Designing an antibody against tRNA 2-thiouridine synthesizing protein A

The target, from Candidatus Competibacteraceae, possibly one domain of the protein: MNAAHDPIHTLDLSGLVCPLPLLKTKQAMAKMAAGEVIRVIATDKSVVIDFRVFIDRFGHELIEFSEADEHFVFVLRKALAS

The starting antibody Fv: VH: DVQLQESGPGLVKPSQSLSLTCSVTGYSIRRSGLWNWIRQFPGNKLEWMGYIYSEDFTDYNPSLKNRVSITRDTSKNQFFLKLNSVTAEDTARYYCTRERRYIEYWGQGTLVTVSA VL: DIVMTQSQKFMSTSVGDRVSITCKASQNLFDDLAWYQQKPGQSPKLLIYSISTRQTGVPDRFTGSGSGTDFTLTINNMKSEDLADYFCQQGLIEPLTFGAGTKLELK

Structure prediction before any mutation:
């Protein structure tokens, strides 16, 4: 995690339901460079499994996951050397 | 290297269940990645059937409705396909695959013929 | 379901040619497009993912391009070992879907 020095892209998807959180995350990450970090905020519980599958499929790094009061936060680093 | 090999009966009668095994070597199926079944019909059409993922989460192609189930046995490093109520339209070559970024590892495929 | 259309079922070519295989999606895929090669009697093999990124070991004569709904696989300096079926595949929305394939043949 490069949080001390690098800007983090932030994407707030609160209130959106499947499949929109994943689709909007894919769209945002397509514009990111490898190694860049994105923070994604969502409220649809489907994101917990959908994002873990997505991360594994594309080789992204899950830096942080938290869940509180039906808010889910994922901090992801876009895959390197691909 | 990761290697996958399909096994199971090559001939199944209509209305019965098709059961296939994928044996994986060179990588633990407990680790990250999606473990898919994909079939290829006569005429080359490819159809994704579903996957099993960590903690036994599964997702299936809706076109197969409730006929398909995918399970695994991590102690044997194998995962399985069961397809119920088969018809001649289920005749295909069945592949097991490992997906991480995209579907980078494929088994050799096994032909399953559904015929009376 | 996202429909993947490869309008050319067959393409005749010669060794040394530049060959372009097209694929159209029924909706914007962003970068979730892959290409697979399948030689006779073999399993599909991943060539290109994320539209234009070559998988390890794939020769640089294979290039992928396109955006949105229109994608192209180009083979520069075609070789006899490139005679195969080629499939595009979308990974944006499950179920994952494939084009019907394009078979390269010698003239």
């Amino acid at each position: 995690m490069n949080a001390a020095h690098d800007p983090i892209h932030t994407l707030d998807l609160s209130g959106l339901v499947c499949p929109l959180p994943l689709l909007k995350t894919k769209q945002a990450m397509a514009k990111m460079a490898a190694g860049e970090v994105i923070r994604v905020i969502a409220t649809d519980k489907s994101v917990v499994i959908d994002f873990r599958v997505f991360i594994d499929r594309f080789g992204h790094e899950l830096i942080e996951f938290s869940e509180a009061d039906e808010h889910f936060v994922f901090v992801l680093r876009k895959a390197l050397a691909s | 290297d990761v290697q996958l090999q399909e096994s199971g009966p090559g001939l199944v009668k209509p209305s019965q269940s098709l059961s296939l095994t994928c044996s994986v070597t060179g990588y633990s199926i407990r680790r990250s990645g999606l473990w898919n079944w994909i079939r290829q019909f006569p005429g080359n059409k490819l159809e994704w059937m579903g996957y099993i993922y960590s903690e036994d989460f599964t997702d299936y192609n809706p076109s197969l409705k409730n006929r398909v189930s995918i399970t695994r046995d991590t102690s044997k490093n194998q995962f399985f396909l069961k397809l119920n109520s088969v018809t001649a339209e289920d005749t295909a070559r069945y592949y097991c695959t490992r997906e991480r970024r995209y579907i980078e590892y494929w088994g050799q495929g096994t032909l399953v013929t559904v015929s009376a | 379901d996202i429909v993947m259309t490869q309008s050319q079922k067959f393409m005749s070519t010669s060794v040394g040619d530049r060959v372009s295989i097209t694929c159209k999606a029924s909706q914007n895929l962003f970068d979730d497009l892959a290409w697979y090669q399948q030689k006779p009697g073999q399993s599909p093999k991943l060539l290109i993912y994320s539209i234009s990124t070559r998988q390890t070991g794939v020769p640089d004569r294979f290039t992928g391009s396109g955006s949105g709904t229109d994608f192209t696989l180009t083979i520069n300096n075609m070789k006899s070992e490139d005679l195969a079926d080629y499939f595009c595949q979308q990974g944006l929305i499950e179920p994952l879907t494939f084009g019907a394939g394009t078979k390269l043949e010698l003239k």

The site spans helical residues from Leu23 to Ala30 and from Ile49 to Phe58, with Lys78 on a strand and Gly59 and Leu80 to Ser82 in loops. H: and L: mark the antibody's heavy and light chains, each numbered sequentially; unprefixed residues are the target's. Every structure and binding effect here is computed, and however believable, none is measured.

Each trial is compared with the reference, the best design so far. At first that is the starting antibody, which has no reliable pose on the target.

Q: What does proline in place of H:Leu34, in CDR-H1, do?

A: Predicted binding is reduced. Neither version docks convincingly, so contacts cannot tell us why.

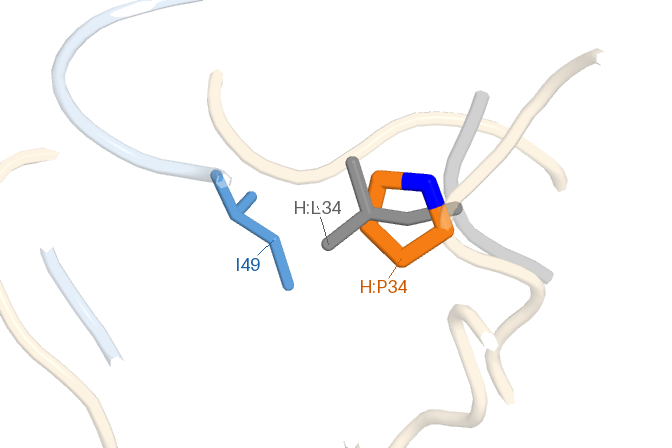
Proline in place of H:Leu34 near Ile49, with the old binder laid onto the new pose; old side chains are gray, new ones orange and target residues blue. Only one of the repeated predictions is pictured each time, with dashes for its possible hydrogen bonds; the text goes by what most predictions agree on, which may be fewer bonds.

Q: And methionine in place of H:Arg100, in CDR-H3?

A: It underperforms in silico. A positive charge goes, but the pose remains too uncertain to interpret.

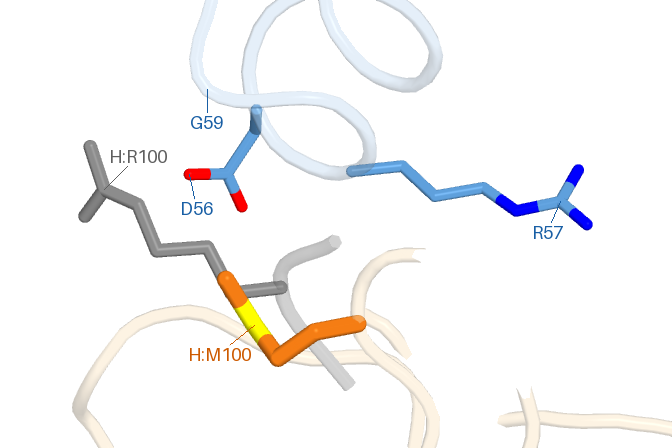
Methionine in place of H:Arg100, with Asp56, Arg57 and Gly59.

Q: What about tyrosine in place of H:Phe57, lysine in place of H:Arg100 and asparagine in place of H:Arg101?

A: The combination is predicted to weaken binding. There is still no dependable pose, and no single change can be blamed.

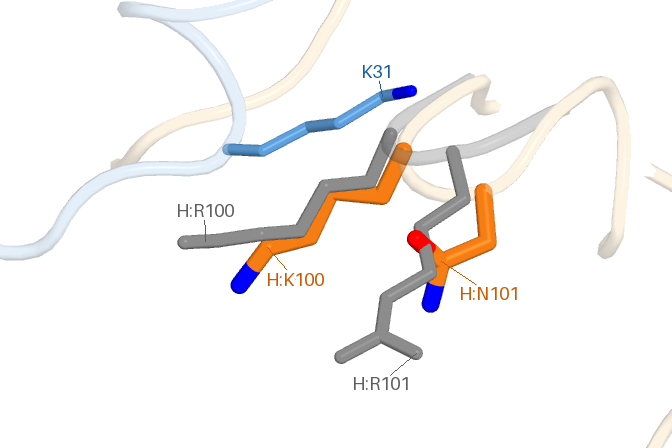
Lysine in place of H:Arg100 and asparagine in place of H:Arg101, with Lys31, the old binder laid onto the new pose.

Q: Suppose we put isoleucine in place of H:Asp59, lysine in place of H:Arg101 and valine in place of L:Ile51?

A: Predicted binding is reduced, again without a settled interface to explain it. The starting antibody remains the reference.

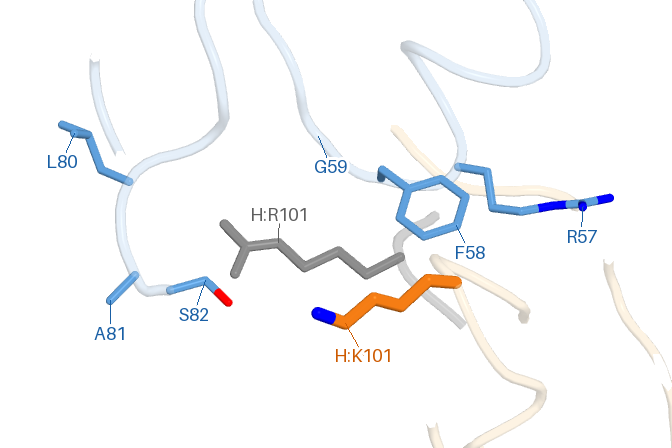
Lysine in place of H:Arg101, with Arg57 to Gly59 and Leu80 to Ser82.

Q: How does tyrosine in place of H:Phe57, in CDR-H2, fare alone?

A: It outperforms by far in silico and becomes the reference. A well-defined pose appears, with the ring against Ile49 and Val53. Tyrosine's hydroxyl may suit the exposed edge of this hydrophobic patch, though no hydrogen bond to the target accounts for the gain. The same change sat in an earlier losing combination, so companions can mask a benefit.

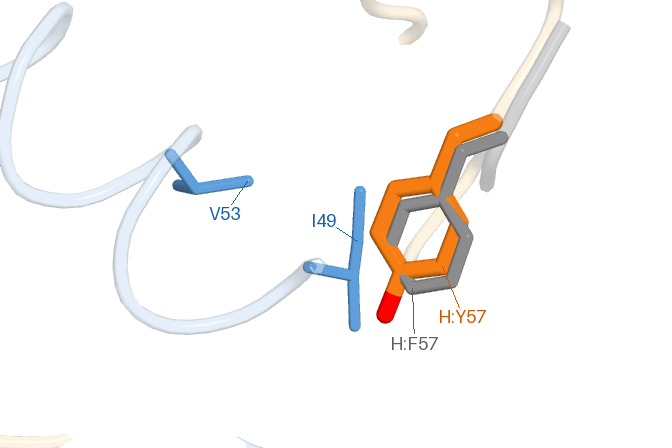
Tyrosine in place of H:Phe57, with Ile49 and Val53.

Q: What follows from isoleucine in place of H:Tyr57, methionine in place of L:Phe30 and isoleucine in place of L:Leu96?

A: Predicted binding is greatly reduced, and the pose becomes uncertain. The old residues lay against Ile49 and Val53, Gln27, and Arg57 respectively. Losing aromatic surface may matter, but the effects cannot be separated.

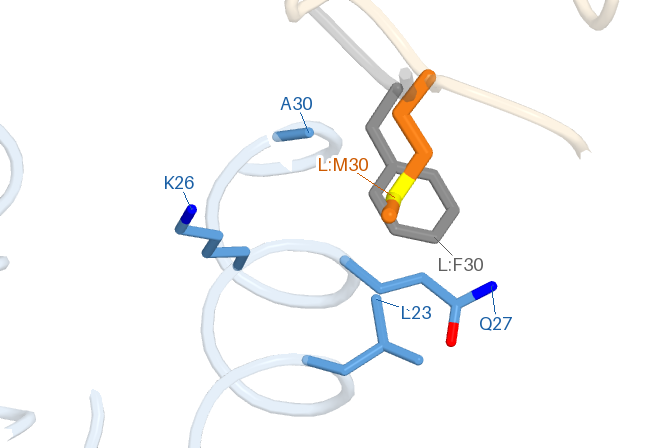
Methionine in place of L:Phe30, with Leu23, Lys26, Gln27 and Ala30.

Q: What of lysine in place of H:Arg100 by itself?

A: It underperforms in silico. Arginine grazes Asp56, Arg57 and Gly59; lysine keeps the charge but no longer reaches Gly59. Such faint contacts explain little.

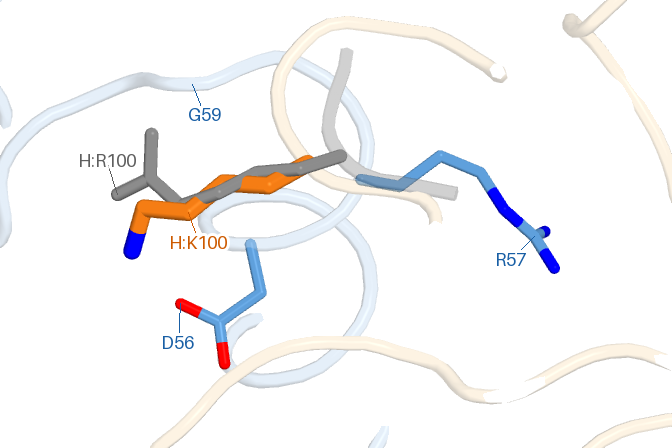
Lysine in place of H:Arg100, with Asp56, Arg57 and Gly59.

Q: Next door, what does alanine in place of H:Arg101 do?

A: It is predicted to weaken binding. The backbone hydrogen bond with Arg57 survives, but the bond to Leu80's backbone goes, presumably beyond alanine's reach. L:Tyr49 also loses its bond to Ser82's backbone, and L:Leu96 leaves Arg57. New packing, of alanine on Phe58 and H:Leu34 on Val53, apparently cannot compensate.

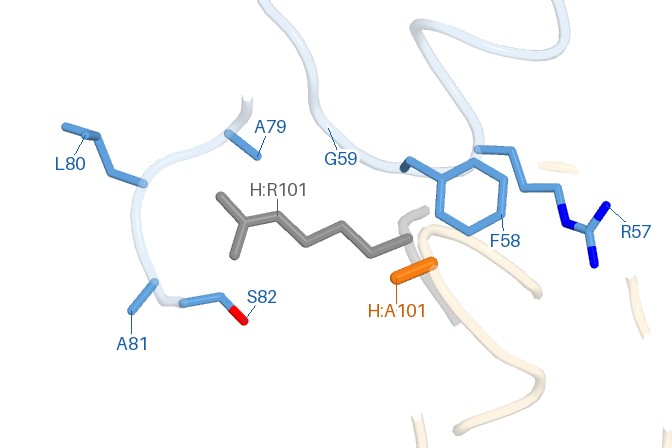
Alanine in place of H:Arg101, with Arg57 to Gly59 and Ala79 to Ser82.

Q: Now take glutamate in place of H:Gly33, histidine in place of L:Tyr49 and isoleucine in place of L:Thr53. What happens?

A: The variant underperforms badly in silico, with no trustworthy pose. H:Gly33 brushed Asp56, which could repel glutamate, and framework residue L:Tyr49 hydrogen-bonded to Ser82, which shorter histidine might miss. L:Thr53 had no lasting contact. None is tested alone.

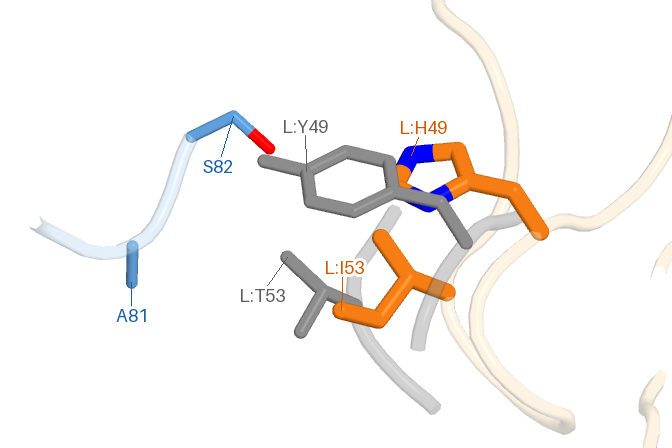
Histidine in place of L:Tyr49 and isoleucine in place of L:Thr53, with Ala81 and Ser82.

Q: How about tyrosine in place of L:Gly91, in CDR-L3?

A: Predicted binding is sharply reduced, and the docking is no longer reliable. Glycine's backbone hydrogen-bonded to Lys26; a large, rigid ring may not fit so near the target.

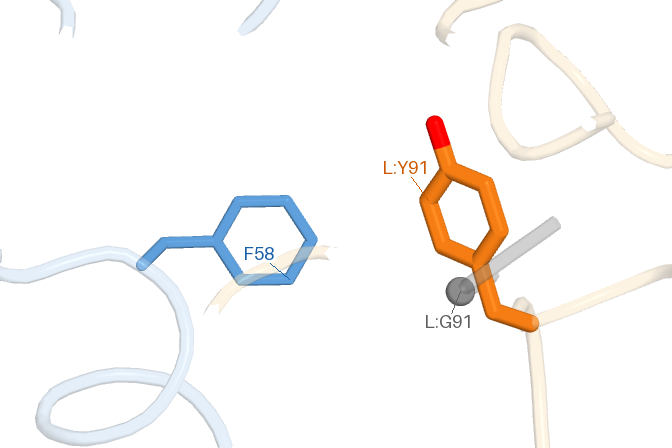
Tyrosine in place of L:Gly91, with Phe58.

Q: And serine in place of H:Arg101?

A: This is predicted to weaken binding greatly, leaving no clear pose. Serine is probably too short to replace arginine's bond to Leu80, though that does not explain why it fares worse than alanine.

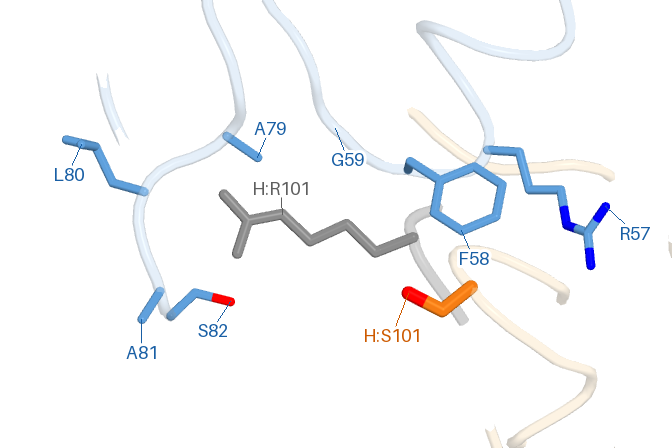
Serine in place of H:Arg101, with Arg57 to Gly59 and Ala79 to Ser82.

Q: What comes of glutamate in place of L:Asp31, in CDR-L1?

A: Predicted binding is improved, and this becomes the reference. Both acids rest against Ala30, but glutamate adds a salt bridge with Lys78, probably because its extra methylene extends the charge. Elsewhere H:Tyr102 gains a backbone hydrogen bond with Arg57, while H:Tyr57 slips off Val53.

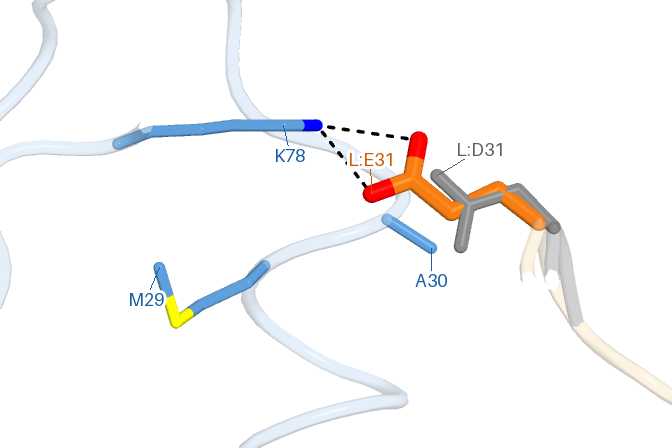
Glutamate in place of L:Asp31, with Met29, Ala30 and Lys78.

Q: What if we combine glycine in place of H:Ser32, lysine in place of H:Arg100 and leucine in place of L:Gly91?

A: The variant outperforms in silico, and all three changes carry forward. Leucine keeps the backbone bond to Lys26 and adds packing against Arg57 and Phe58, perhaps filling a space that tyrosine could not fit. Glycine gives up a faint touch on Asp56, and lysine meets Asp56 more lightly than arginine did. H:Ser54 loses its hydrogen bond to Arg52, and L:Leu92 its packing on Lys26. Leucine is a plausible contributor, especially as lysine alone underperformed earlier, but no trial isolates it.

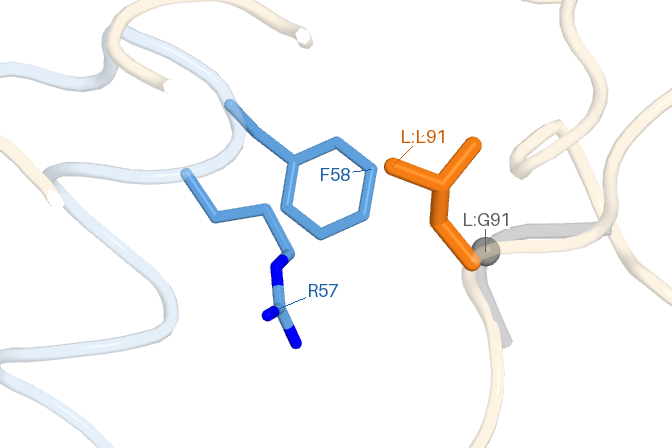
Leucine in place of L:Gly91, with Arg57 and Phe58.

Q: In this reference, what does alanine in place of H:Arg101 do?

A: Predicted binding is greatly reduced, and this time no dependable pose remains. Arginine here has backbone bonds with Asp56 and Arg57, lies against Gly59 and bonds to Leu80's backbone. Its long side chain seems to secure the loop more critically than before.

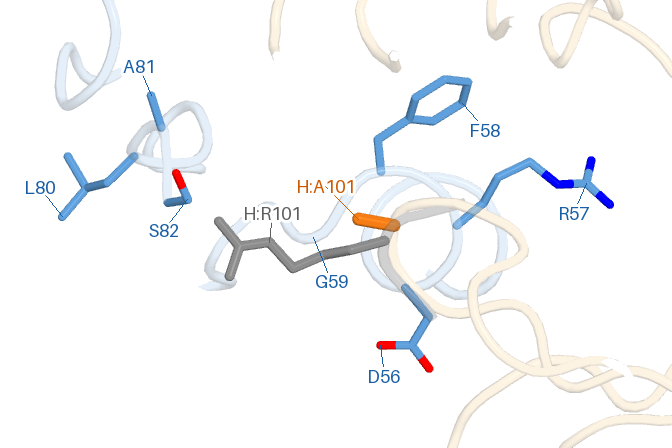
Alanine in place of H:Arg101, with Asp56 to Gly59 and Leu80 to Ser82, the variant laid onto the reference's pose.

Q: What about tyrosine in place of L:Leu92?

A: Predicted binding is essentially unchanged, so the reference stands. Tyrosine keeps the Leu23 packing and the backbone bond to Lys26, adding packing on Lys26 and a hydrogen bond to Gln27. H:Gly33 and H:Lys100 gain polar links to Asp56, and L:Phe30 shifts from Lys26 to Ala30. More contacts need not mean a better design.

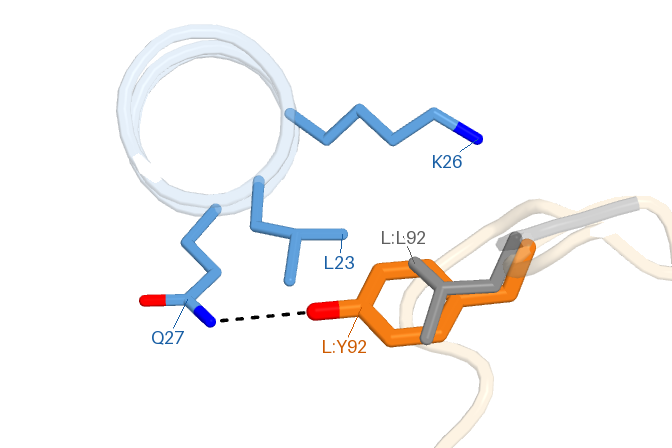
Tyrosine in place of L:Leu92, with Leu23, Lys26 and Gln27.

Q: And tyrosine in place of L:Ile93?

A: It underperforms in silico. Isoleucine sits against Leu23, whereas tyrosine finds no stable partner, and H:Arg101 comes away from Gly59. A compact aliphatic side chain seems to suit Leu23 better here.

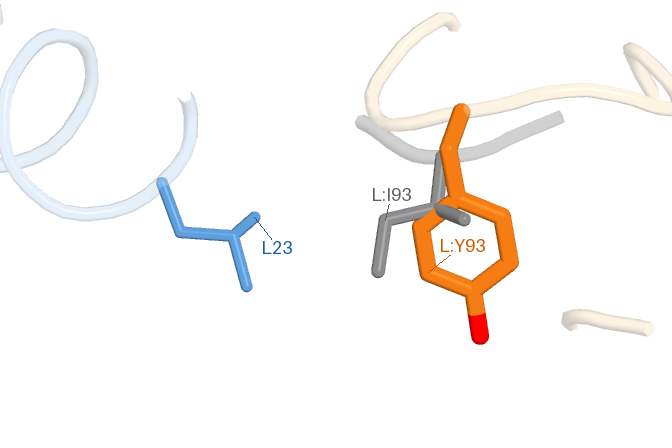
Tyrosine in place of L:Ile93, with Leu23.

Q: What does phenylalanine in place of H:Tyr102, in CDR-H3, do?

A: It performs about equally in silico and is not kept. Both residues pack against Phe58 and share a backbone bond with Arg57, suggesting the hydroxyl is dispensable. H:Arg101 trades its Gly59 contact for a bond to Ser82's backbone.

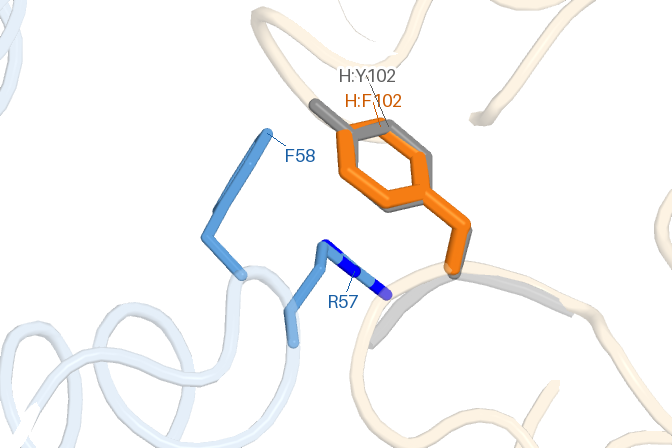
Phenylalanine in place of H:Tyr102, with Arg57 and Phe58.

The best design carries H:Gly32, H:Tyr57, H:Lys100, L:Glu31 and L:Leu91. It far outperforms the start in silico and has a confidently modelled interface.

Its sequence: VH: DVQLQESGPGLVKPSQSLSLTCSVTGYSIRRGGLWNWIRQFPGNKLEWMGYIYSEDYTDYNPSLKNRVSITRDTSKNQFFLKLNSVTAEDTARYYCTREKRYIEYWGQGTLVTVSA VL: DIVMTQSQKFMSTSVGDRVSITCKASQNLFEDLAWYQQKPGQSPKLLIYSISTRQTGVPDRFTGSGSGTDFTLTINNMKSEDLADYFCQQLLIEPLTFGAGTKLELK

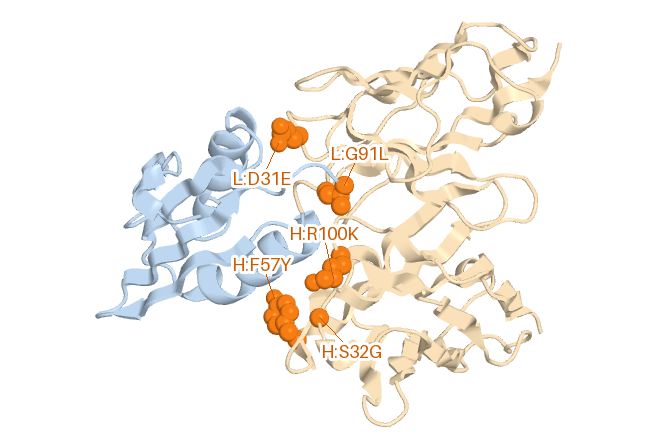
The whole final complex, target pale blue and binder pale orange, with side chains that differ from the start as orange spheres.

What does this target want? The predictions favor acids that reach its basic residues: L:Glu31 to Lys78 and, though never varied, L:Asp32 to Lys26, H:Glu55 to Arg52, and H:Glu99 and L:Glu94 to Arg57. They favor H:Tyr57 against Ile49, beside the untested H:Tyr51 and H:Tyr53 on the same helix, and the long H:Arg101 reaching Leu80 while its backbone pairs with Asp56 and Arg57.

Around Arg57 and Phe58, the modelled interface uses leucines at H:34, L:91 and L:96 and either aromatic residue tried at H:102. On the other helix, L:Phe30 covers Lys26 and Gln27, and Leu23 takes isoleucine at L:93 with leucine or tyrosine at L:92. The predictions argue against shortening H:Arg101, placing tyrosine at L:91 or L:93, and judging a change only by the contacts it adds.